Engineer: The surface this nanobody covers has exposed aromatic side chains on its strands and several lysines in the surrounding loops. It belongs to a CSD domain-containing protein, and the sequence may represent just one domain.

Target: MKGTVKWFNKDKGFGFIAPDEGGKDIYVHRTNVDAPDNALHDGQRVQFETAEGRKGPEAKNVRPA

Starting nanobody: EVQLVESGGGLVQPGGSLTLSCAASGFTDDISMMAWYRQAPGKKRELVAGIIGGVYTKYMDSVKGRFTISRDNAKNSVYLQMNSLRAEDTAVYYCATSTRILGAEMREEDFDLWGQGTLVTVSS

Computed backbone of the complex, before any changes:
Amino acid sequence: MKGTVKWFNKDKGFGFIAPDEGGKDIYVHRTNVDAPDNALHDGQRVQFETAEGRKGPEAKNVRPA
Amino acid sequence: EVQLVESGGGLVQPGGSLTLSCAASGFTDDISMMAWYRQAPGKKRELVAGIIGGVYTKYMDSVKGRFTISRDNAKNSVYLQMNSLRAEDTAVYYCATSTRILGAEMREEDFDLWGQGTLVTVSS
């Protein structure tokens, strides 16, 4: 699945991804980011999988597209 | 069990200020979704302001620059500072939260716990 990072806060270690398929923005925690410093940038193109987490749907294996 | 208790509502003149408080009596995570909604008589309940994780904020257009949402994690509380109040701000204000994070849109259906509301009346 591909999407665009809506925003990511490096200090708090979380953000949201807008999926290319549409629908709700998907929560991402830095522990699921496979990128330098476990961080993403606003507007970054990514690929990821979705899974059900403790706080609802979340992105897994998030990496640059 | 988690309960939300709003306070700080009242009667104020146009141009005045009020601070609304919402205390959660249960445990919430440090990354949580909390918001203020309001409902005027005969109108739909609408998002006024929301906050996620103490850092991501969203405001309805008509309150931008006048209202500020903030969170105190140590007190498990969220606040709404309302300045430059107008008659159209008259409503019952509700605090809402969710144990889940279902999107940055903070849609009404994404919140599963609601306070009883506090009345704000702006009248000359």

How does the binder sit there?

Analyst: Every structure and outcome here is a prediction, with no binding measurement behind it. Numbering runs sequentially along each chain, without an antibody scheme. In the binder's CDR2, Ile52, Val55 and Tyr56 cover a patch that includes target Trp7, Phe14 and Phe16. CDR1 meets target Phe14, Arg54 and Lys55, while CDR3 stretches from target Lys24 and Asp25 across Phe16 and Tyr27 to Glu52 and Lys55.

Engineer: What does p.Arg100Phe do in CDR3?

Analyst: It ranks worse, so the starting sequence remains the working design. Arg100 forms a salt bridge with target Glu52 and lies against Lys55. Phenylalanine cannot supply that charge pairing, which may matter in this background, but the variant has no reliable docked position to inspect.

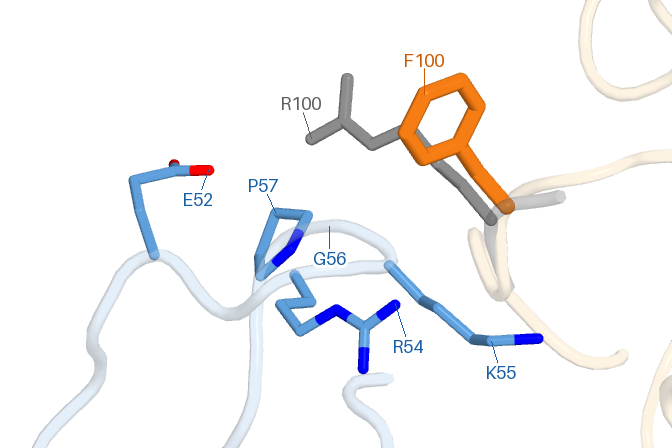
Binder p.Arg100Phe, with the old side chain gray, the new one orange, and target residues including Glu52 and Lys55 blue. These views use one predicted model apiece and draw its polar contacts as dashes; the text counts only contacts that most of the models share.

Engineer: And p.Leu102Tyr, in the same loop?

Analyst: This variant ranks better and becomes the working design. Leu102 only grazes target Lys24 and Pro57, whereas tyrosine rests against Pro57. Aromatic rings pair well with proline rings, a plausible source of the gain.

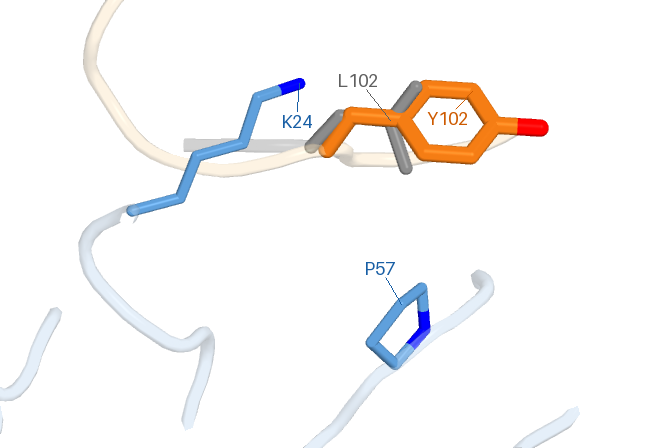
Binder p.Leu102Tyr beside target Lys24 and Pro57.

Engineer: How about p.Glu108Ala, further along CDR3?

Analyst: It ranks about the same and is not kept. Neither side chain holds a lasting contact with the target. Binder Tyr102 gains a backbone hydrogen bond to target Lys24, without evident benefit.

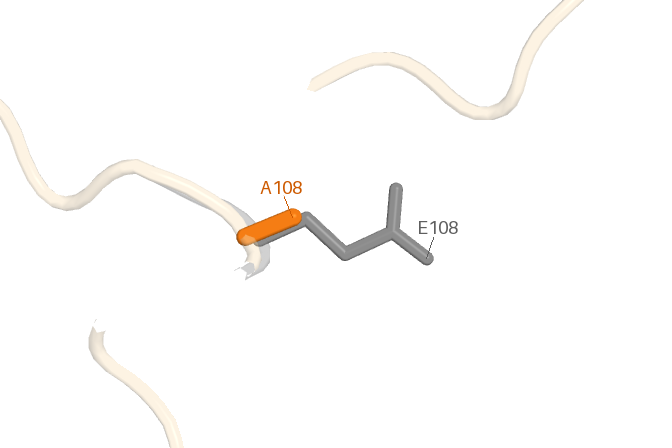
Binder p.Glu108Ala, with no target residue near enough to draw.

Engineer: What happens with p.Glu105Leu in CDR3?

Analyst: It ranks far worse, and glutamate stays. Glu105 lies against target Lys24 and Asp25 and hydrogen-bonds to the Asp25 backbone, despite the neighbouring negative charges. The leucine variant cannot be placed with confidence. My inference is that this polar edge needs a hydrogen-bonding side chain.

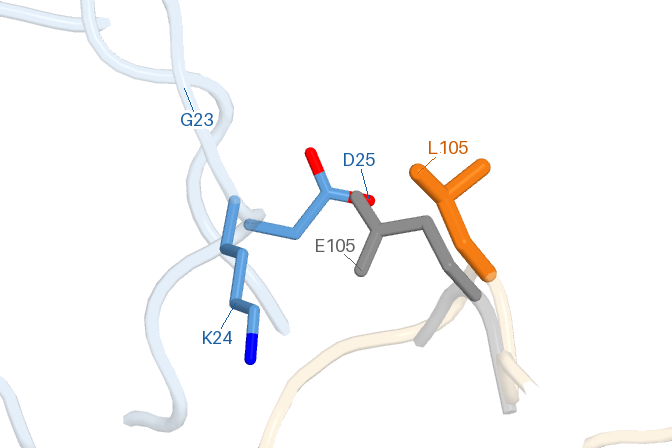
Binder p.Glu105Leu near target Gly23, Lys24 and Asp25.

Engineer: Over in CDR2, what about p.Gly53Leu?

Analyst: That ranks better and is carried forward with Tyr102. Glycine hardly reaches target Phe14, while leucine settles against both Phe14 and Tyr27. It probably helps by covering exposed aromatic surface with a nonpolar side chain.

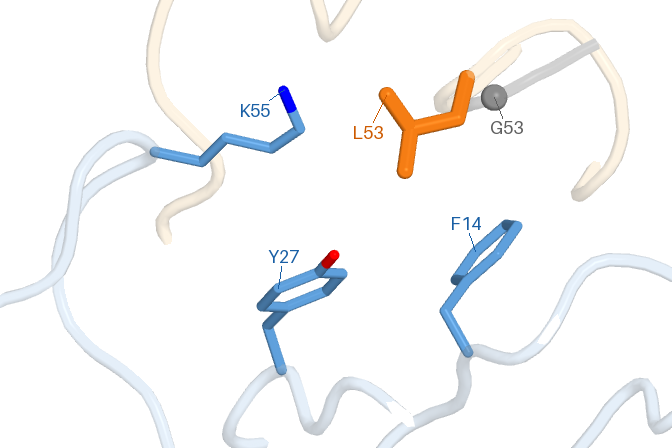
Binder p.Gly53Leu with target Phe14, Tyr27 and Lys55.

Engineer: How does the CDR3 charge reversal p.Arg107Asp fare?

Analyst: It ranks better, so Asp107 joins the working design. Arginine sits against target Lys24, positive beside positive. Aspartate forms a salt bridge with that lysine, and binder Glu105 gains one with it too. Turning repulsion into attraction is the likely explanation.

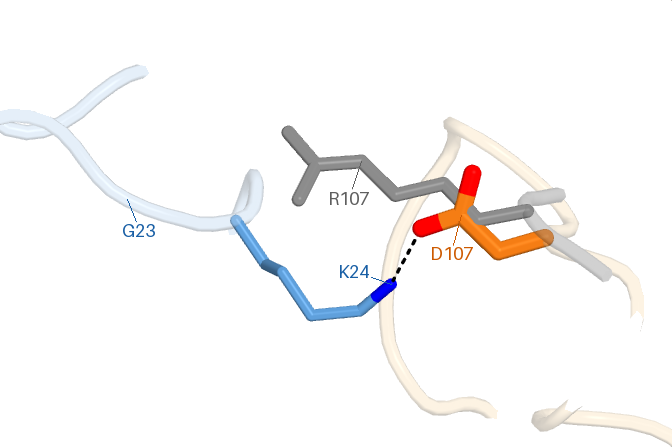
Binder p.Arg107Asp beside target Gly23 and Lys24.

Engineer: With Asp107 next door, what does p.Glu108Ala do?

Analyst: The ranking is again essentially unchanged, and Glu108 remains. Neither glutamate nor alanine engages the target steadily. Negative charge on this loop seems useful only where it reaches a partner.

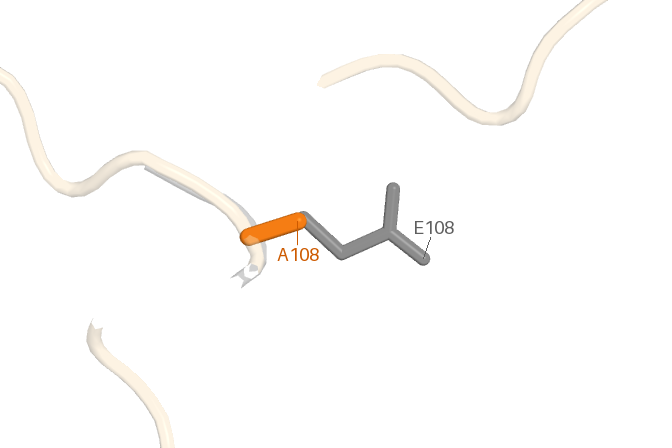
Binder p.Glu108Ala, with no target residue within drawing range.

Engineer: What about p.Ala104Tyr in CDR3?

Analyst: It ranks far worse and is dropped. Alanine fits against target Lys6, Phe16 and Asp25, and tyrosine loses the Asp25 contact. CDR2 suffers too: binder Leu53 leaves target Tyr27, Val55 leaves target Trp7, and Tyr56 leaves target Phe14. New contacts from binder Arg100 to target Gly56 and binder Glu109 to target Lys24 do not compensate. The large ring probably wedges the surfaces out of alignment.

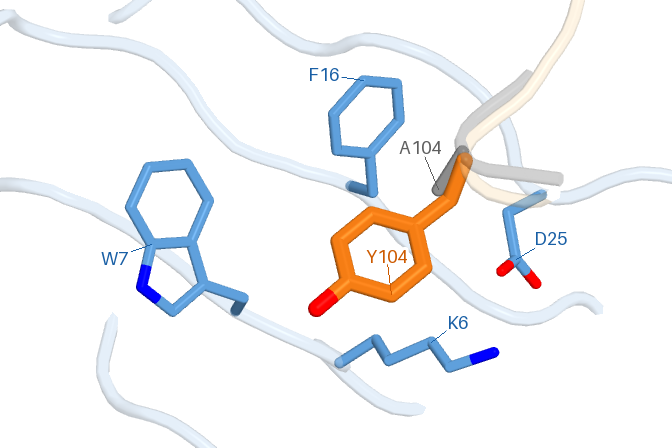
Binder p.Ala104Tyr among target Lys6, Trp7, Phe16 and Asp25.

Engineer: And p.Arg100Phe on the present working design?

Analyst: Here it ranks about level, and Arg100 is retained. Phenylalanine gives up the salt bridge to target Glu52 but lies against Lys55 and Gly56. Perhaps the substitutions adopted since the start hold the binder well enough to make that bridge dispensable.

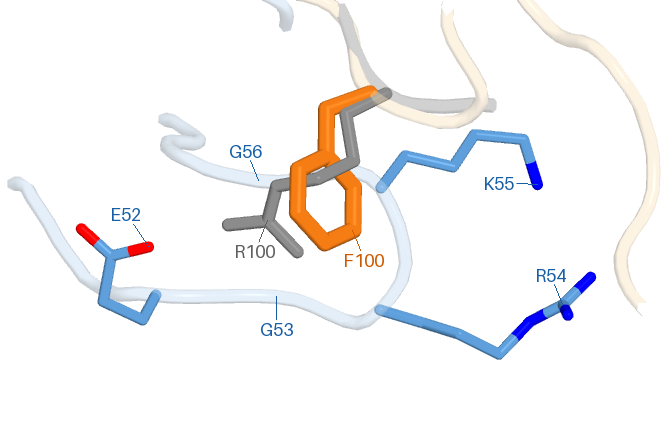
Binder p.Arg100Phe alongside the target stretch from Glu52 to Gly56.

Engineer: What comes of p.Ile52Phe in CDR2?

Analyst: The variant ranks far worse, so isoleucine stays. Ile52 rests on target Phe16, and with phenylalanine no dependable arrangement of the complex emerges. Aromatic rings can stack, but this site may lack room for another.

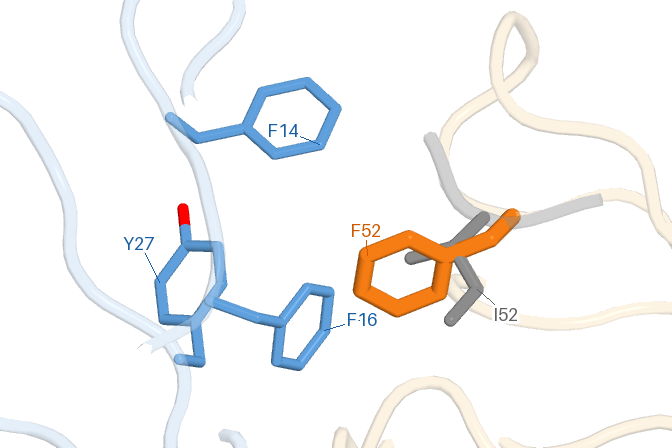
Binder p.Ile52Phe near target Phe14, Phe16 and Tyr27.

Engineer: And p.Tyr56Gln, also in CDR2?

Analyst: Glutamine ranks far worse and is not adopted. Tyr56 spans target Trp7, Phe14 and Phe16, while glutamine misses Phe16, and binder Val55 loses Trp7. Binder Glu105 also switches its salt bridge from target Lys24 to Lys6, as binder Glu109 picks up Lys24. A broad ring appears to suit this aromatic patch better than a flexible polar amide.

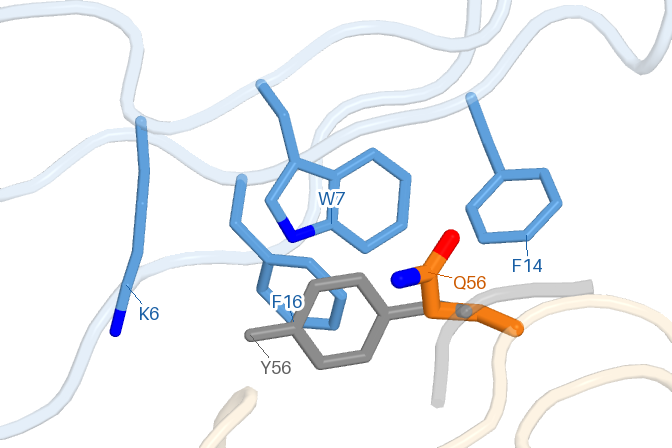
Binder p.Tyr56Gln with target Lys6, Trp7, Phe14 and Phe16.

Engineer: What does p.Asp110Asn do in CDR3?

Analyst: It ranks worse, leaving Asp110 in place. The salt bridge to target Lys24 dwindles to a glancing contact, and binder Glu105 loses its bridge to that lysine as well. Asparagine is nearly the same size as aspartate, which points to charge as the useful property.

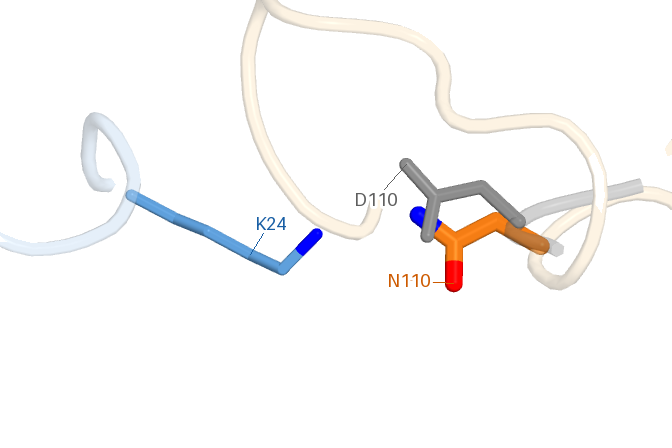
Binder p.Asp110Asn beside target Lys24.

Engineer: Back in CDR2, how does p.Leu53Ile compare?

Analyst: It ranks far worse, and leucine is kept. Isoleucine still meets target Phe14 but trades Tyr27 for Lys55, and the bridge from binder Glu105 to target Lys24 disappears. These side chains are isomers, so shape is the likely issue: branching nearer the backbone may keep isoleucine off Tyr27.

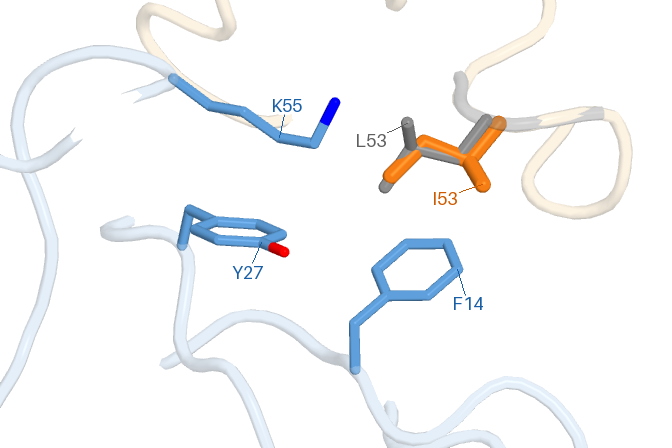
Binder p.Leu53Ile near target Phe14, Tyr27 and Lys55.

Engineer: What about p.Glu105Trp in CDR3?

Analyst: Tryptophan ranks worse, so Glu105 stays. It lies against target Gly23 and Lys24 and hydrogen-bonds to Asp25, but cannot reproduce glutamate's salt bridge with Lys24. Retaining a hydrogen bond may explain why the setback is milder than with leucine, though the backgrounds differ.

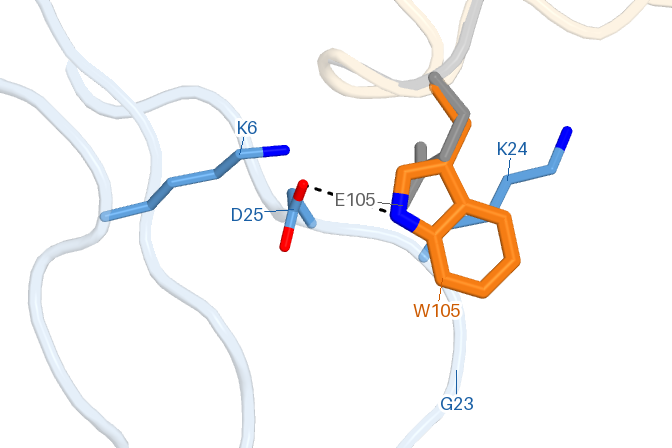
Binder p.Glu105Trp with target Lys6, Gly23, Lys24 and Asp25.

Engineer: And p.Thr99Gln, near the start of CDR3?

Analyst: It ranks on a par with the working design and is not carried forward. Neither threonine nor glutamine makes a persistent target contact, consistent with the lack of effect.

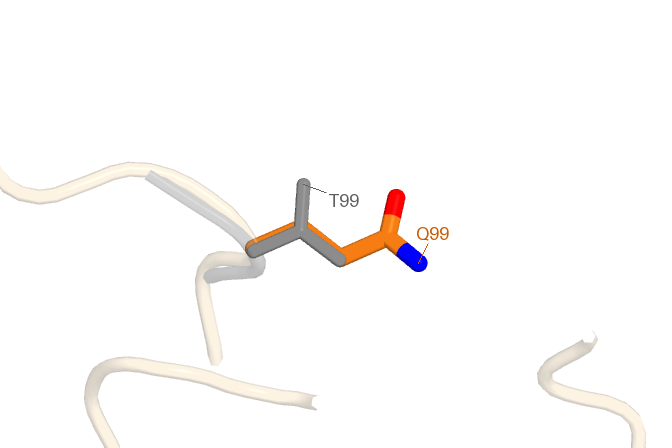
Binder p.Thr99Gln, with no target residue close enough to show.

Engineer: How does p.Gly103Met fare in that loop?

Analyst: It ranks far worse, and glycine remains. Gly103 only skims target Phe16, Lys24 and Asp25, and the methionine variant yields no trustworthy placement. Those light contacts do not explain the result. There may be no space for a side chain, or the loop may need glycine's backbone freedom.

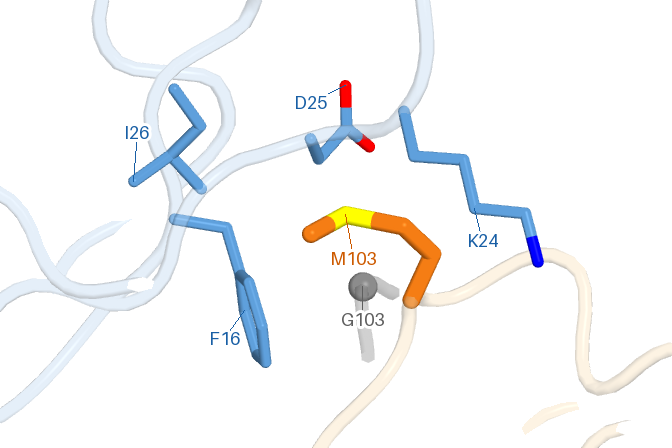
Binder p.Gly103Met among target Phe16, Lys24, Asp25 and Ile26.

Engineer: What happens with p.Leu53Gly, restoring the original CDR2 residue?

Analyst: The reversion ranks far worse, so Leu53 stays. Contact with target Tyr27 vanishes, Phe14 is only brushed, and binder Glu105 loses its bridge to target Lys24. This supports the idea that leucine's fit on those rings helps seat the wider interface.

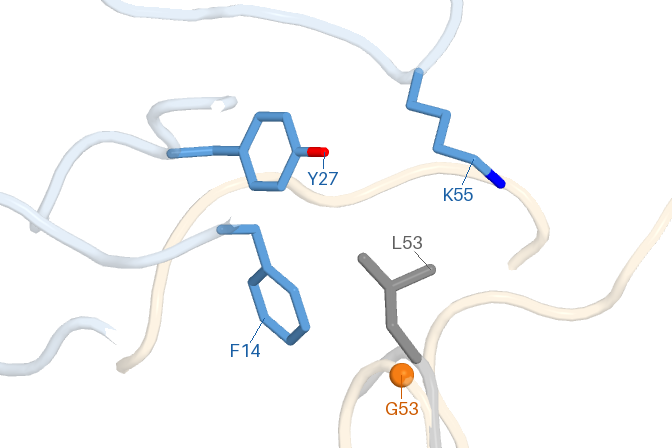
Binder p.Leu53Gly with target Phe14, Tyr27 and Lys55.

Engineer: Which design is best overall?

Analyst: The one carrying p.Gly53Leu + p.Leu102Tyr + p.Arg107Asp. It ranks far better than the start, with moderate confidence in the predicted interface. Whether it really binds is unknown.

Final nanobody: EVQLVESGGGLVQPGGSLTLSCAASGFTDDISMMAWYRQAPGKKRELVAGIILGVYTKYMDSVKGRFTISRDNAKNSVYLQMNSLRAEDTAVYYCATSTRIYGAEMDEEDFDLWGQGTLVTVSS

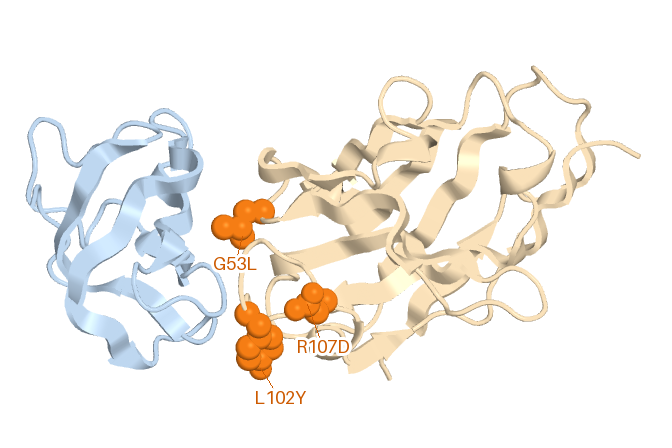
The whole final complex, with the target pale blue, the binder pale orange, and the substituted binder side chains Leu53, Tyr102 and Asp107 as orange spheres.

Engineer: So what does this target want from a binder?

Analyst: The predictions favor closely fitted nonpolar cover over target Trp7, Phe14, Phe16 and Tyr27. On the binder, that means isoleucine at 52, leucine at 53 and a tyrosine ring at 56, with another tyrosine at 102 against target Pro57. Binder Val55 and Ile101 also cover the patch, and Ile101 pairs backbone to backbone with target Lys55, though no variant probes either position.

Around target Lys24, they favor acidic binder side chains: Glu105, which also hydrogen-bonds to the backbone of target Asp25, along with Asp107 and Asp110. Binder positions 99 and 108 tolerate the substitutions tried, while 100 accepts phenylalanine only in the improved background.

For predicted binding, keep binder Gly103 and Ala104 small. Avoid a bulky ring at 52, altered branching or a missing side chain at 53, a polar amide at 56, and any loss of the negative charge facing target Lys24.